The target is a type II toxin-antitoxin system RelE/ParE family toxin from Cyanophyceae, and the binder is a nanobody.

Target sequence: MTHRILITPLANQDIDAHVNYLRVYNEKAAFRLFDAIRLTLTQIAKIPKIGVSYPLQNSRLAGLRKWPVKDFSNYIIFYLEKPEQIEVVRILHGARDVRFVLENDSSLD

Starting binder sequence: EVQLVESGGGLVQAGESLRLSCAASGSLGSIYYMGWYRQPPGKQREGVAAIFSGGSTEYAESVKGRFAISKANAKNTVYLQMNSLRPEDTAVYYCKVYGLLGDYWGQGTQVTVSS

Here is the predicted structure of the unmutated complex.
Amino acid sequence: MTHRILITPLANQDIDAHVNYLRVYNEKAAFRLFDAIRLTLTQIAKIPKIGVSYPLQNSRLAGLRKWPVKDFSNYIIFYLEKPEQIEVVRILHGARDVRFVLENDSSLD
Amino acid sequence: EVQLVESGGGLVQAGESLRLSCAASGSLGSIYYMGWYRQPPGKQREGVAAIFSGGSTEYAESVKGRFAISKANAKNTVYLQMNSLRPEDTAVYYCKVYGLLGDYWGQGTQVTVSS
Repeated sequence: MTHRILITPLANQDIDAHVNYLRVYNEKAAFRLFDAIRLTLTQIAKIPKIGVSYPLQNSRLAGLRKWPVKDFSNYIIFYLEKPEQIEVVRILHGARDVRFVLENDSSLD
Repeated sequence: EVQLVESGGGLVQAGESLRLSCAASGSLGSIYYMGWYRQPPGKQREGVAAIFSGGSTEYAESVKGRFAISKANAKNTVYLQMNSLRPEDTAVYYCKVYGLLGDYWGQGTQVTVSS
């Protein structure tokens, strides 16, 4: 069964910010990043448990998994498997304090 | 399911203006760009204008200064203001979305500019 992909508003903002930032310096890389995110999400939808478990104290994110974007491993997709859907919670750059960001994420309230 | 519906085409005389609109339905997710392509009679489809998610725009050289692309505040509608139209602008105009969840094309709207 193929899960539907649901992108949270904050995950969409993450993608927009990453791609637009990179586009300023390297338009080809920005395009490739966007396309790589598309392909990686398709992979997750086909194999929802491919991501590594990423446990947090934030109970709203119980069951969170992480998976790197293909060819752009510094960009990490954080997602939840739900019945018949994949909820993409955030897409964060690994240089950030991702645990602090996710533990204090208010976008899921 | 995402659908793109173009409107605003028609027959006008050279020098006149038209405004095309493209309304997208459904959940698009993040969008790399929204834009307009055109296919002149007997020719291949060519890019006309694009607006990127950060708000920057790009235009084909042949339309710079005459055409303007913009987005509605709702973010699911894109417009193409076409001023100072010329007979060579005659084409079927297609809306395109290059989005996170897929590539989408409208069915096209005819623009005919008579001299």

Every structure and every binding outcome described here is computed, not measured.

The first candidate carries Gly54Glu/Leu101Ile, in CDR2 and CDR3 (binder residues are counted straight along the chain shown). It is predicted to destabilize the complex relative to the parent sequence, here the starting design. In the parent, the backbone of Gly54 hydrogen-bonds to target Asn20, and Leu101 packs against target Ile5. The model cannot place the altered interface reliably, so the new contacts are unknown. One possible reason is that glutamate brings bulk and charge where glycine has no side chain.

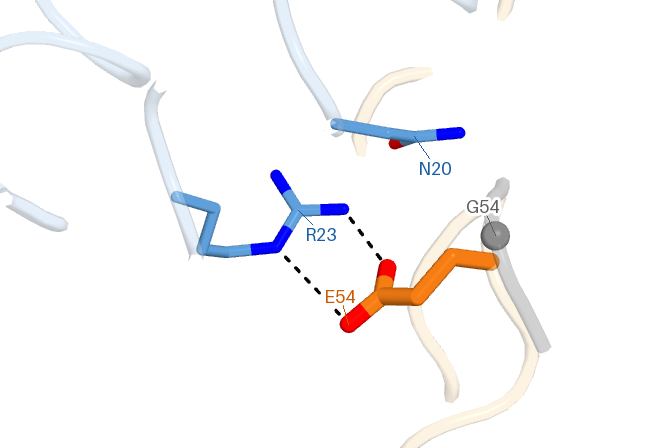
Close-up of Gly54Glu near target Asn20 and Arg23, with the old side chain in gray, the new one in orange and the target's residues in blue. In every panel, a dashed line is a polar contact in that particular model; the text goes by what most predictions agree on, which may be fewer bonds.

The next candidate combines Phe52Asn in CDR2 with Tyr98Lys/Gly99Leu in CDR3. Predicted affinity is far lower than the parent's. Phe52 packs on target Arg23; Tyr98 packs on Phe31, Phe34 and Arg38 and hydrogen-bonds to Asp35 and Arg38; Gly99 makes only light contact with Phe34 and Arg38. No trustworthy replacement contacts emerge. The bulk of leucine at a glycine position may contribute, but the three changes cannot be separated here.

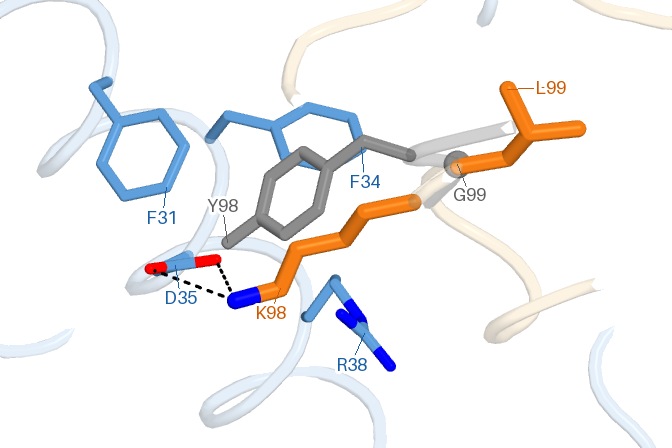
Close-up of Tyr98Lys/Gly99Leu, with target residues Phe31, Phe34, Asp35 and Arg38.

Ser53Arg/Glu58Thr/Leu101Gly comes next, and this trio is predicted to diminish binding strongly. In the parent, Ser53 hydrogen-bonds to target Asn20, Glu58 sits near the like-charged Glu27, and Leu101 packs on Ile5. The variant's interface is not predicted with confidence. Glycine has no side chain to replace leucine's hydrophobic contact, which may be part of the loss, even though Glu58Thr removes a like-charge pairing.

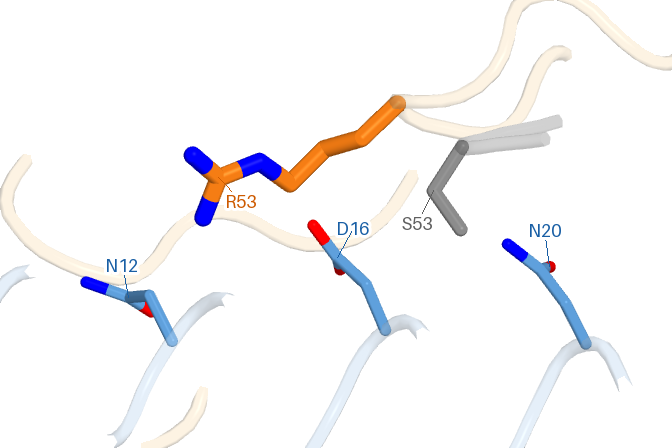
Close-up of Ser53Arg, with target residues Asn12, Asp16 and Asn20.

Another candidate has Ser56Arg in CDR2 and Gly102Leu in CDR3. It is predicted to destabilize the complex. Both original residues are peripheral: Ser56 lightly touches target Arg23, and Gly102 does the same with Arg38. The new arrangement is too uncertain to read. Arginine at position 56 would probably bring positive charge towards Arg23, an unfavorable pairing, though leucine at 102 could equally matter.

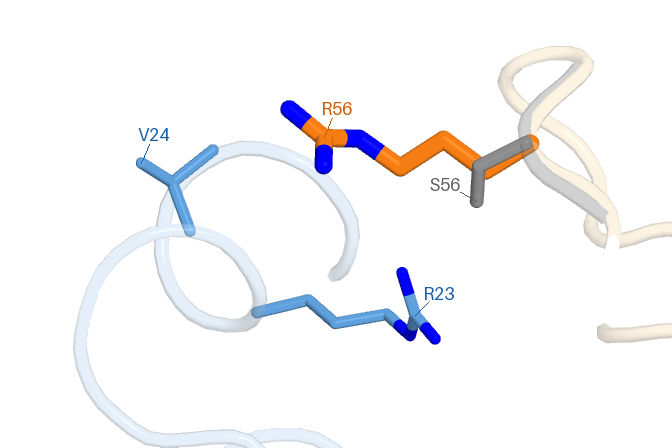
Close-up of Ser56Arg laid onto the earlier design's pose, with target residues Arg23 and Val24.

Leu100Asp, in CDR3, is tested alone. Predicted affinity drops sharply. Leu100 packs on target Ile7, Ile15, Phe34, Ile37, Arg38 and Leu41, a largely hydrophobic group. Although the model offers no dependable pose for Asp100, a likely reason is that a charged side chain is costly among so many nonpolar neighbors.

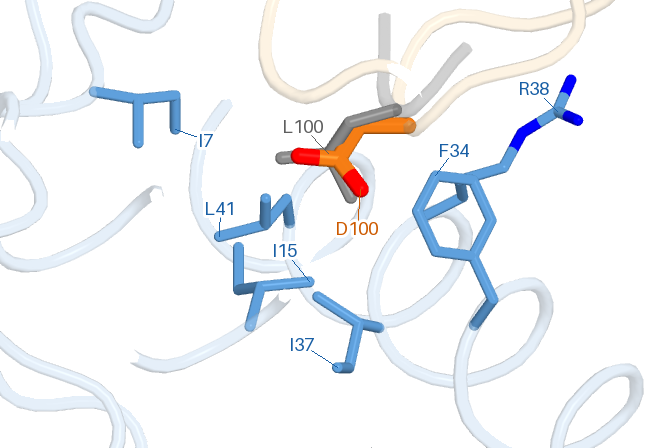
Close-up of Leu100Asp laid onto the earlier design's pose, with target residues Ile7, Ile15, Phe34, Ile37, Arg38 and Leu41.

Two CDR1 changes, Gly29Ile/Tyr32Glu, make up the following candidate, which is predicted to diminish binding. Gly29 only brushes target Asn12, whereas Tyr32 packs on Val19, Ala30, Phe31 and Phe34. The contacts of the replacements remain unresolved. Losing the aromatic ring from a mostly nonpolar patch probably hurts, but the effect of Gly29Ile is not isolated.

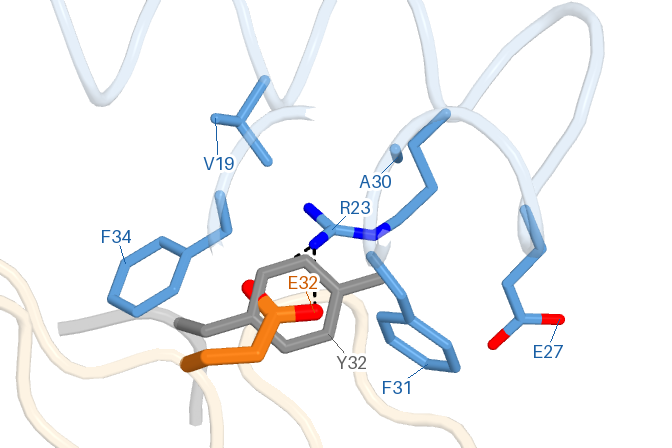
Close-up of Tyr32Glu, with target residues Val19, Arg23, Glu27, Ala30, Phe31 and Phe34.

Phe52Asn now appears by itself in CDR2. It is predicted to stabilize the complex, and it is carried forward into a new parent sequence. Asn52 still packs on target Arg23 and adds a hydrogen bond to Glu27. Ser53 switches its hydrogen bond from Asn20 to Arg23, Gly54 loses its backbone bond to Asn20, and Glu58 is no longer close to Glu27. The gain may reflect a polar side chain suiting polar, charged neighbors better than phenylalanine does.

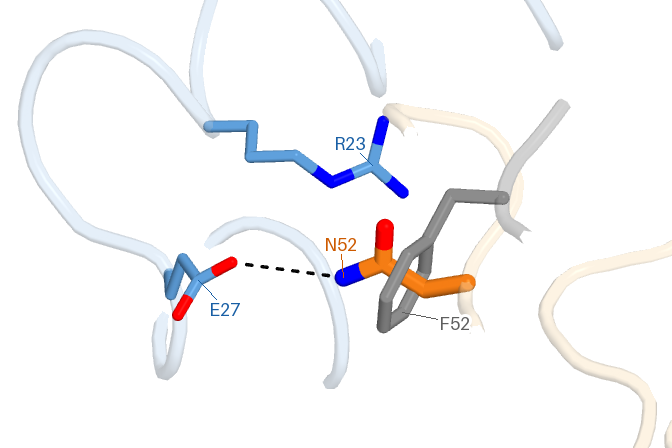
Close-up of Phe52Asn, with target residues Arg23 and Glu27.

Against this Asn52 parent, the next candidate has Ser30Gly in CDR1 and Ser56Ala in CDR2. Predicted affinity is far lower. Ser30 had hydrogen-bonded to Asn12 and Asp16 of the target, using both its backbone and its side chain, and packed on Phe34; Gly30 keeps only faint contact with Asn12 and Phe34. Ala56 loses a slight contact with Glu27, and Leu101 stops packing on Ile7. The missing serine hydroxyl is a plausible cause, though two changes were made.

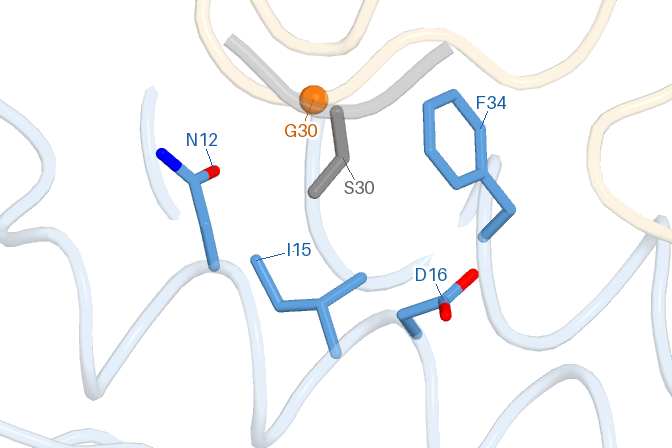
Close-up of Ser30Gly, with target residues Asn12, Ile15, Asp16 and Phe34.

Gly54Ala, a single change in CDR2, is predicted to destabilize the complex. Gly54 lies loosely against target Asn20 and Arg23, while Ala54 packs on Arg23. That looks like a gain, so the listed contacts do not explain the poorer prediction.

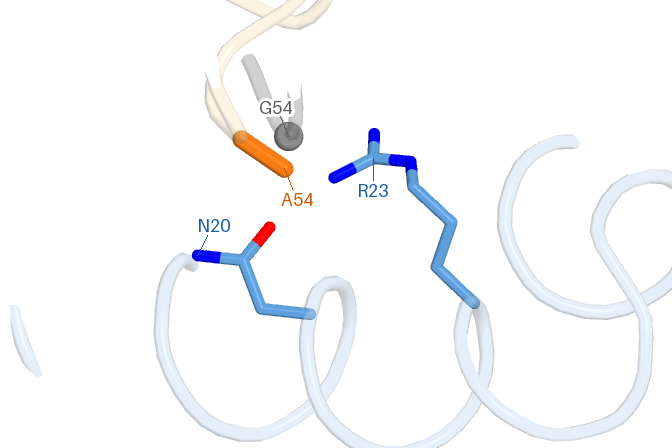
Close-up of Gly54Ala, with target residues Asn20 and Arg23.

One change in each loop, Ser30Tyr/Asn52Asp/Tyr98Ser, gives the next candidate, which is predicted to diminish binding severely. The parent's Ser30 bonds to Asn12 and Asp16, Asn52 packs on Arg23 and bonds to Glu27, and Tyr98 packs on Phe31, Phe34 and Arg38 while bonding to Asp35. None of the substitutes settles into a believable pose. Aspartate at 52 would put negative charge near Glu27, one possible contributor among three.

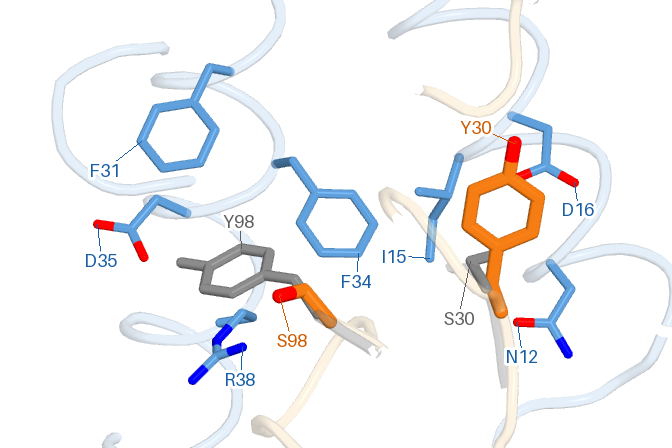
Close-up of Ser30Tyr/Tyr98Ser laid onto the earlier design's pose, with target residues Asn12, Ile15, Asp16, Phe31, Phe34, Asp35 and Arg38.

Ser30His is then joined by Leu100Tyr/Asp103Gln in CDR3. Relative to the parent, this candidate is predicted to destabilize the complex heavily. It alters Ser30's hydrogen bonds to Asn12 and Asp16, Leu100's broad hydrophobic contact, and Asp103's salt bridge with target Arg38. The resulting contacts are not clear. Neutral glutamine cannot form that salt bridge, which may account for part of the drop.

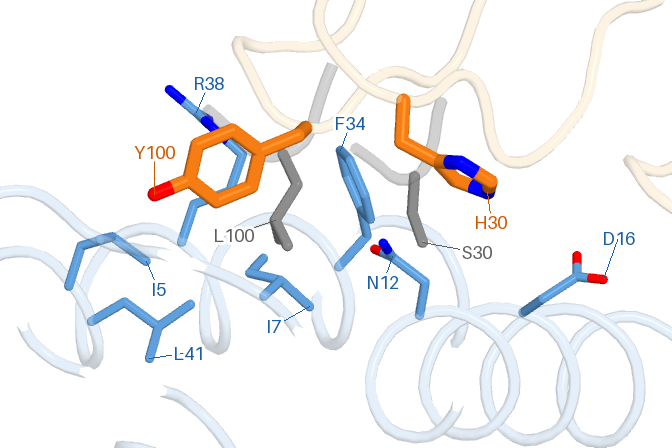
Close-up of Ser30His/Leu100Tyr, with target residues Ile5, Ile7, Asn12, Asp16, Phe34, Arg38 and Leu41.

Ser53Asn/Tyr98Lys/Leu100Ile spans CDR2 and CDR3. The set is predicted to boost binding greatly, and all three changes join Phe52Asn in the parent sequence. Lys98 still packs on target Phe31 and Phe34 and replaces tyrosine's hydrogen bond to Asp35 with a salt bridge, despite lying near the like-charged Arg38. Ile100 keeps most of leucine's contacts but loses Leu41. Asn53 touches Asp16, Asn20 and Arg23 only lightly, in place of serine's bond to Arg23. The opposite charges of Lys98 and Asp35 may help, but no single change can claim the gain.

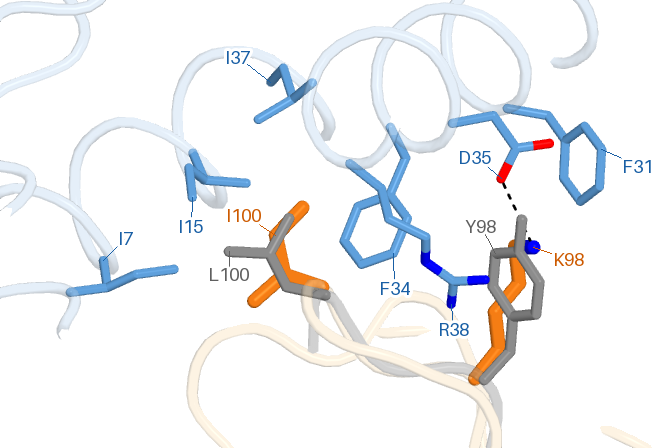
Close-up of Tyr98Lys/Leu100Ile, with target residues Ile7, Ile15, Phe31, Phe34, Asp35, Ile37 and Arg38.

Ile100Arg returns to the same CDR3 position on its own. Predicted affinity falls steeply. Ile100 packs on target Ile7, Ile15, Phe34, Ile37 and Arg38; where Arg100 would go is uncertain. As with aspartate earlier, a charge among mainly nonpolar residues is the likely problem.

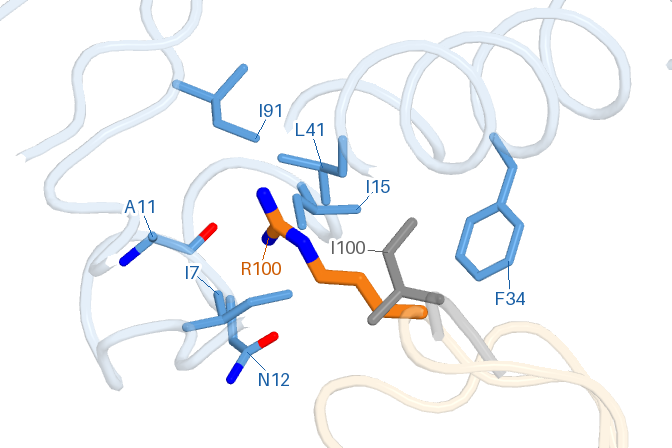
Close-up of Ile100Arg laid onto the earlier design's pose, with target residues Ile7, Ala11, Asn12, Ile15, Phe34, Leu41 and Ile91.

With Gly102Tyr in CDR3, predicted affinity is essentially unchanged, so the parent sequence stays as it is. The backbones of Tyr102 and Ile100 each gain a hydrogen bond to target Arg38, while Ile100 no longer packs on that residue. These shifts may simply offset one another.

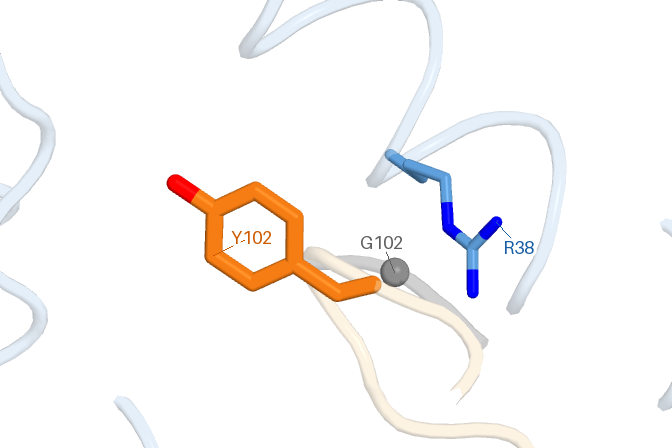
Close-up of Gly102Tyr, with target residue Arg38.

Gly29Gln/Ile31Tyr in CDR1 and Ile100Leu in CDR3 form another candidate, one predicted to diminish binding markedly. Gln29 newly packs on target Ile7 and hydrogen-bonds to its backbone. Leu100 regains Leu41 but gives up Ile15, and Tyr31 has only slight contact with Phe34. Ser30 loses its bond to the backbone of Asn12 and its packing on Ile15, while Leu101 leaves Ile7. These losses may outweigh the gains, but the contacts cannot assign blame to one change.

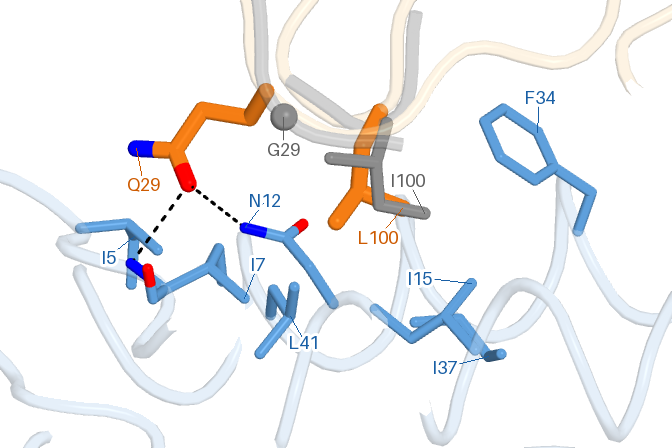
Close-up of Gly29Gln/Ile100Leu, with target residues Ile5, Ile7, Asn12, Ile15, Phe34, Ile37 and Leu41.

The next pair is Ile31Tyr/Gly102Ala. It is predicted to stabilize the complex, and both changes enter the parent sequence. The backbones of Ala102 and Ile100 hydrogen-bond to target Arg38, and Ile100 gives up its packing there. Tyr31 lightly touches Phe34, whereas Ile31 also touched Asp16. Tyr102 produced the same shifts around Arg38 without improving the prediction, so those contacts alone do not explain the gain.

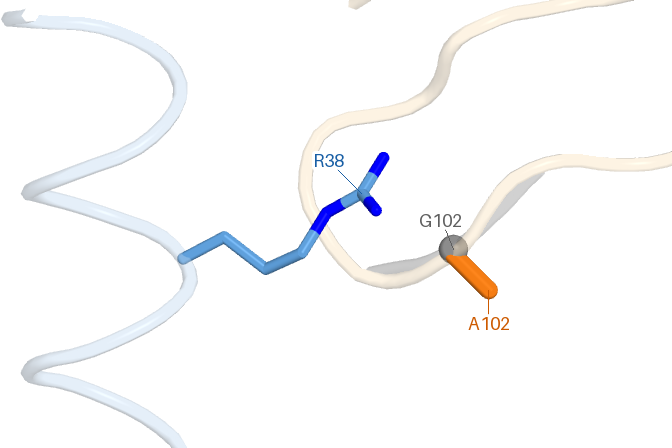
Close-up of Gly102Ala, with target residue Arg38.

Gly29Met, alone in CDR1, is predicted to destabilize the complex strongly. Gly29 has only marginal contact with target Asn12, and the model gives no secure position for Met29. The much larger side chain may not be accommodated beside the important neighbor Ser30.

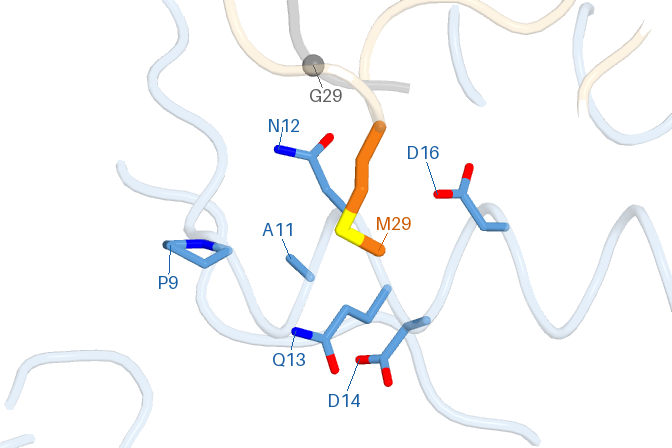
Close-up of Gly29Met laid onto the earlier design's pose, with target residues Pro9, Ala11, Asn12, Gln13, Asp14 and Asp16.

Ser30Asn/Tyr32Ile in CDR1 and Gly99Ala in CDR3 are combined next. Predicted affinity is much lower. Asn30 retains side-chain hydrogen bonds to Asp16 and the backbone of Asn12, but not serine's backbone bond. Ile32 still packs on Val19, Phe31 and Phe34, yet loses Arg23, Ala30 and the bond to Phe31's backbone. Ala99 keeps its backbone bond to Arg38, while Lys98 stops packing on Phe31 and Phe34. Tyr33's new packing on Phe31 and Asn52's bond to Glu27 do not compensate. Isoleucine lacks tyrosine's ring and hydroxyl, a probable but unisolated cause.

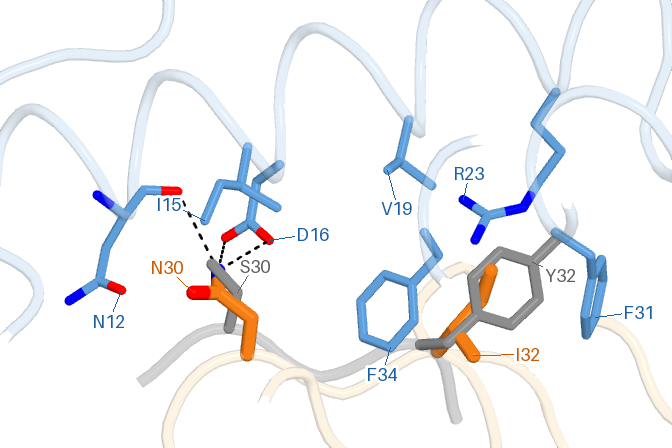
Close-up of Ser30Asn/Tyr32Ile, with target residues Asn12, Ile15, Asp16, Val19, Arg23, Phe31 and Phe34.

The last candidate carries Gly29Thr/Ser30Gly in CDR1 and Leu101Phe in CDR3, and it is predicted to diminish binding greatly. It replaces Ser30, with its bonds to Asn12 and Asp16, and Leu101, which packs on target Ile5 and Ile7. The new interface cannot be read with confidence. Glycine's lack of a hydroxyl again offers a plausible, partial reason.

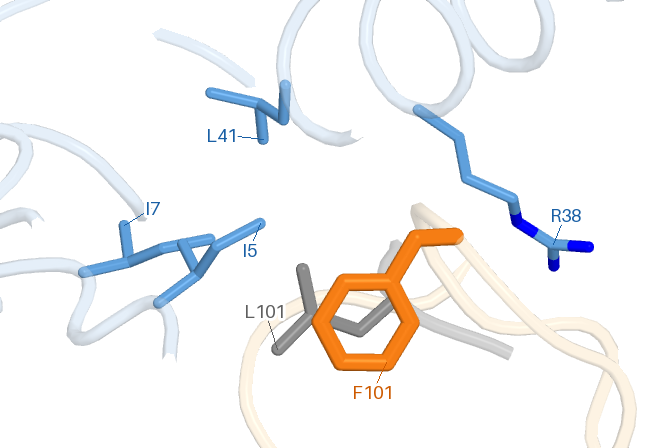
Close-up of Leu101Phe laid onto the earlier design's pose, with target residues Ile5, Ile7, Arg38 and Leu41.

The best design is therefore the parent carrying Ile31Tyr/Phe52Asn/Ser53Asn/Tyr98Lys/Leu100Ile/Gly102Ala, with predicted affinity far higher than the starting design's.

Final binder sequence: EVQLVESGGGLVQAGESLRLSCAASGSLGSYYYMGWYRQPPGKQREGVAAINNGGSTEYAESVKGRFAISKANAKNTVYLQMNSLRPEDTAVYYCKVKGILADYWGQGTQVTVSS

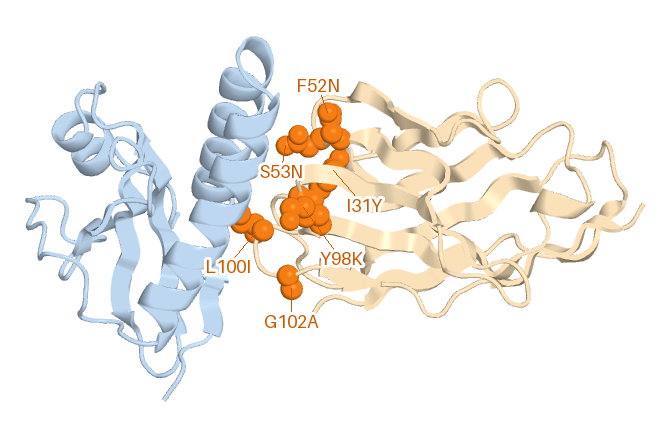
The whole final complex, with the target in pale blue, the binder in pale orange and the side chains that differ from the start as orange spheres.

Taken together, the predictions favor a binder that matches a hydrophobic groove and its charged rim. Position 100 wants a medium-sized nonpolar side chain against target Ile7, Ile15, Phe34 and Ile37; either charge tested there alone is strongly disfavored. Leucine at 101 adds contact with Ile5 and Ile7, and every candidate that replaces it does worse, though always alongside other changes. Tyrosine at 32 suits the patch around Val19, Phe31 and Phe34, with the same caution.

Around this core, polarity matters. Ser30 serves Asn12 and Asp16 and is best left alone, since all its replacements accompany large losses, though never in isolation. Asparagine at 52 is favored beside Arg23 and Glu27, on the evidence of a single change. Lysine at 98 can pair with Asp35, and Asp103 with Arg38, but neither position was tested alone.

Small residues also deserve respect. Methionine at 29 and alanine at 54 are each unfavorable alone, and changes at Gly99 occur only in weaker candidates. Position 102 is more tolerant: tyrosine is neutral there, and alanine appears in the best design. The predictions therefore advise against charge in the groove, bulk at Gly29, and the loss of Ser30's polar contacts.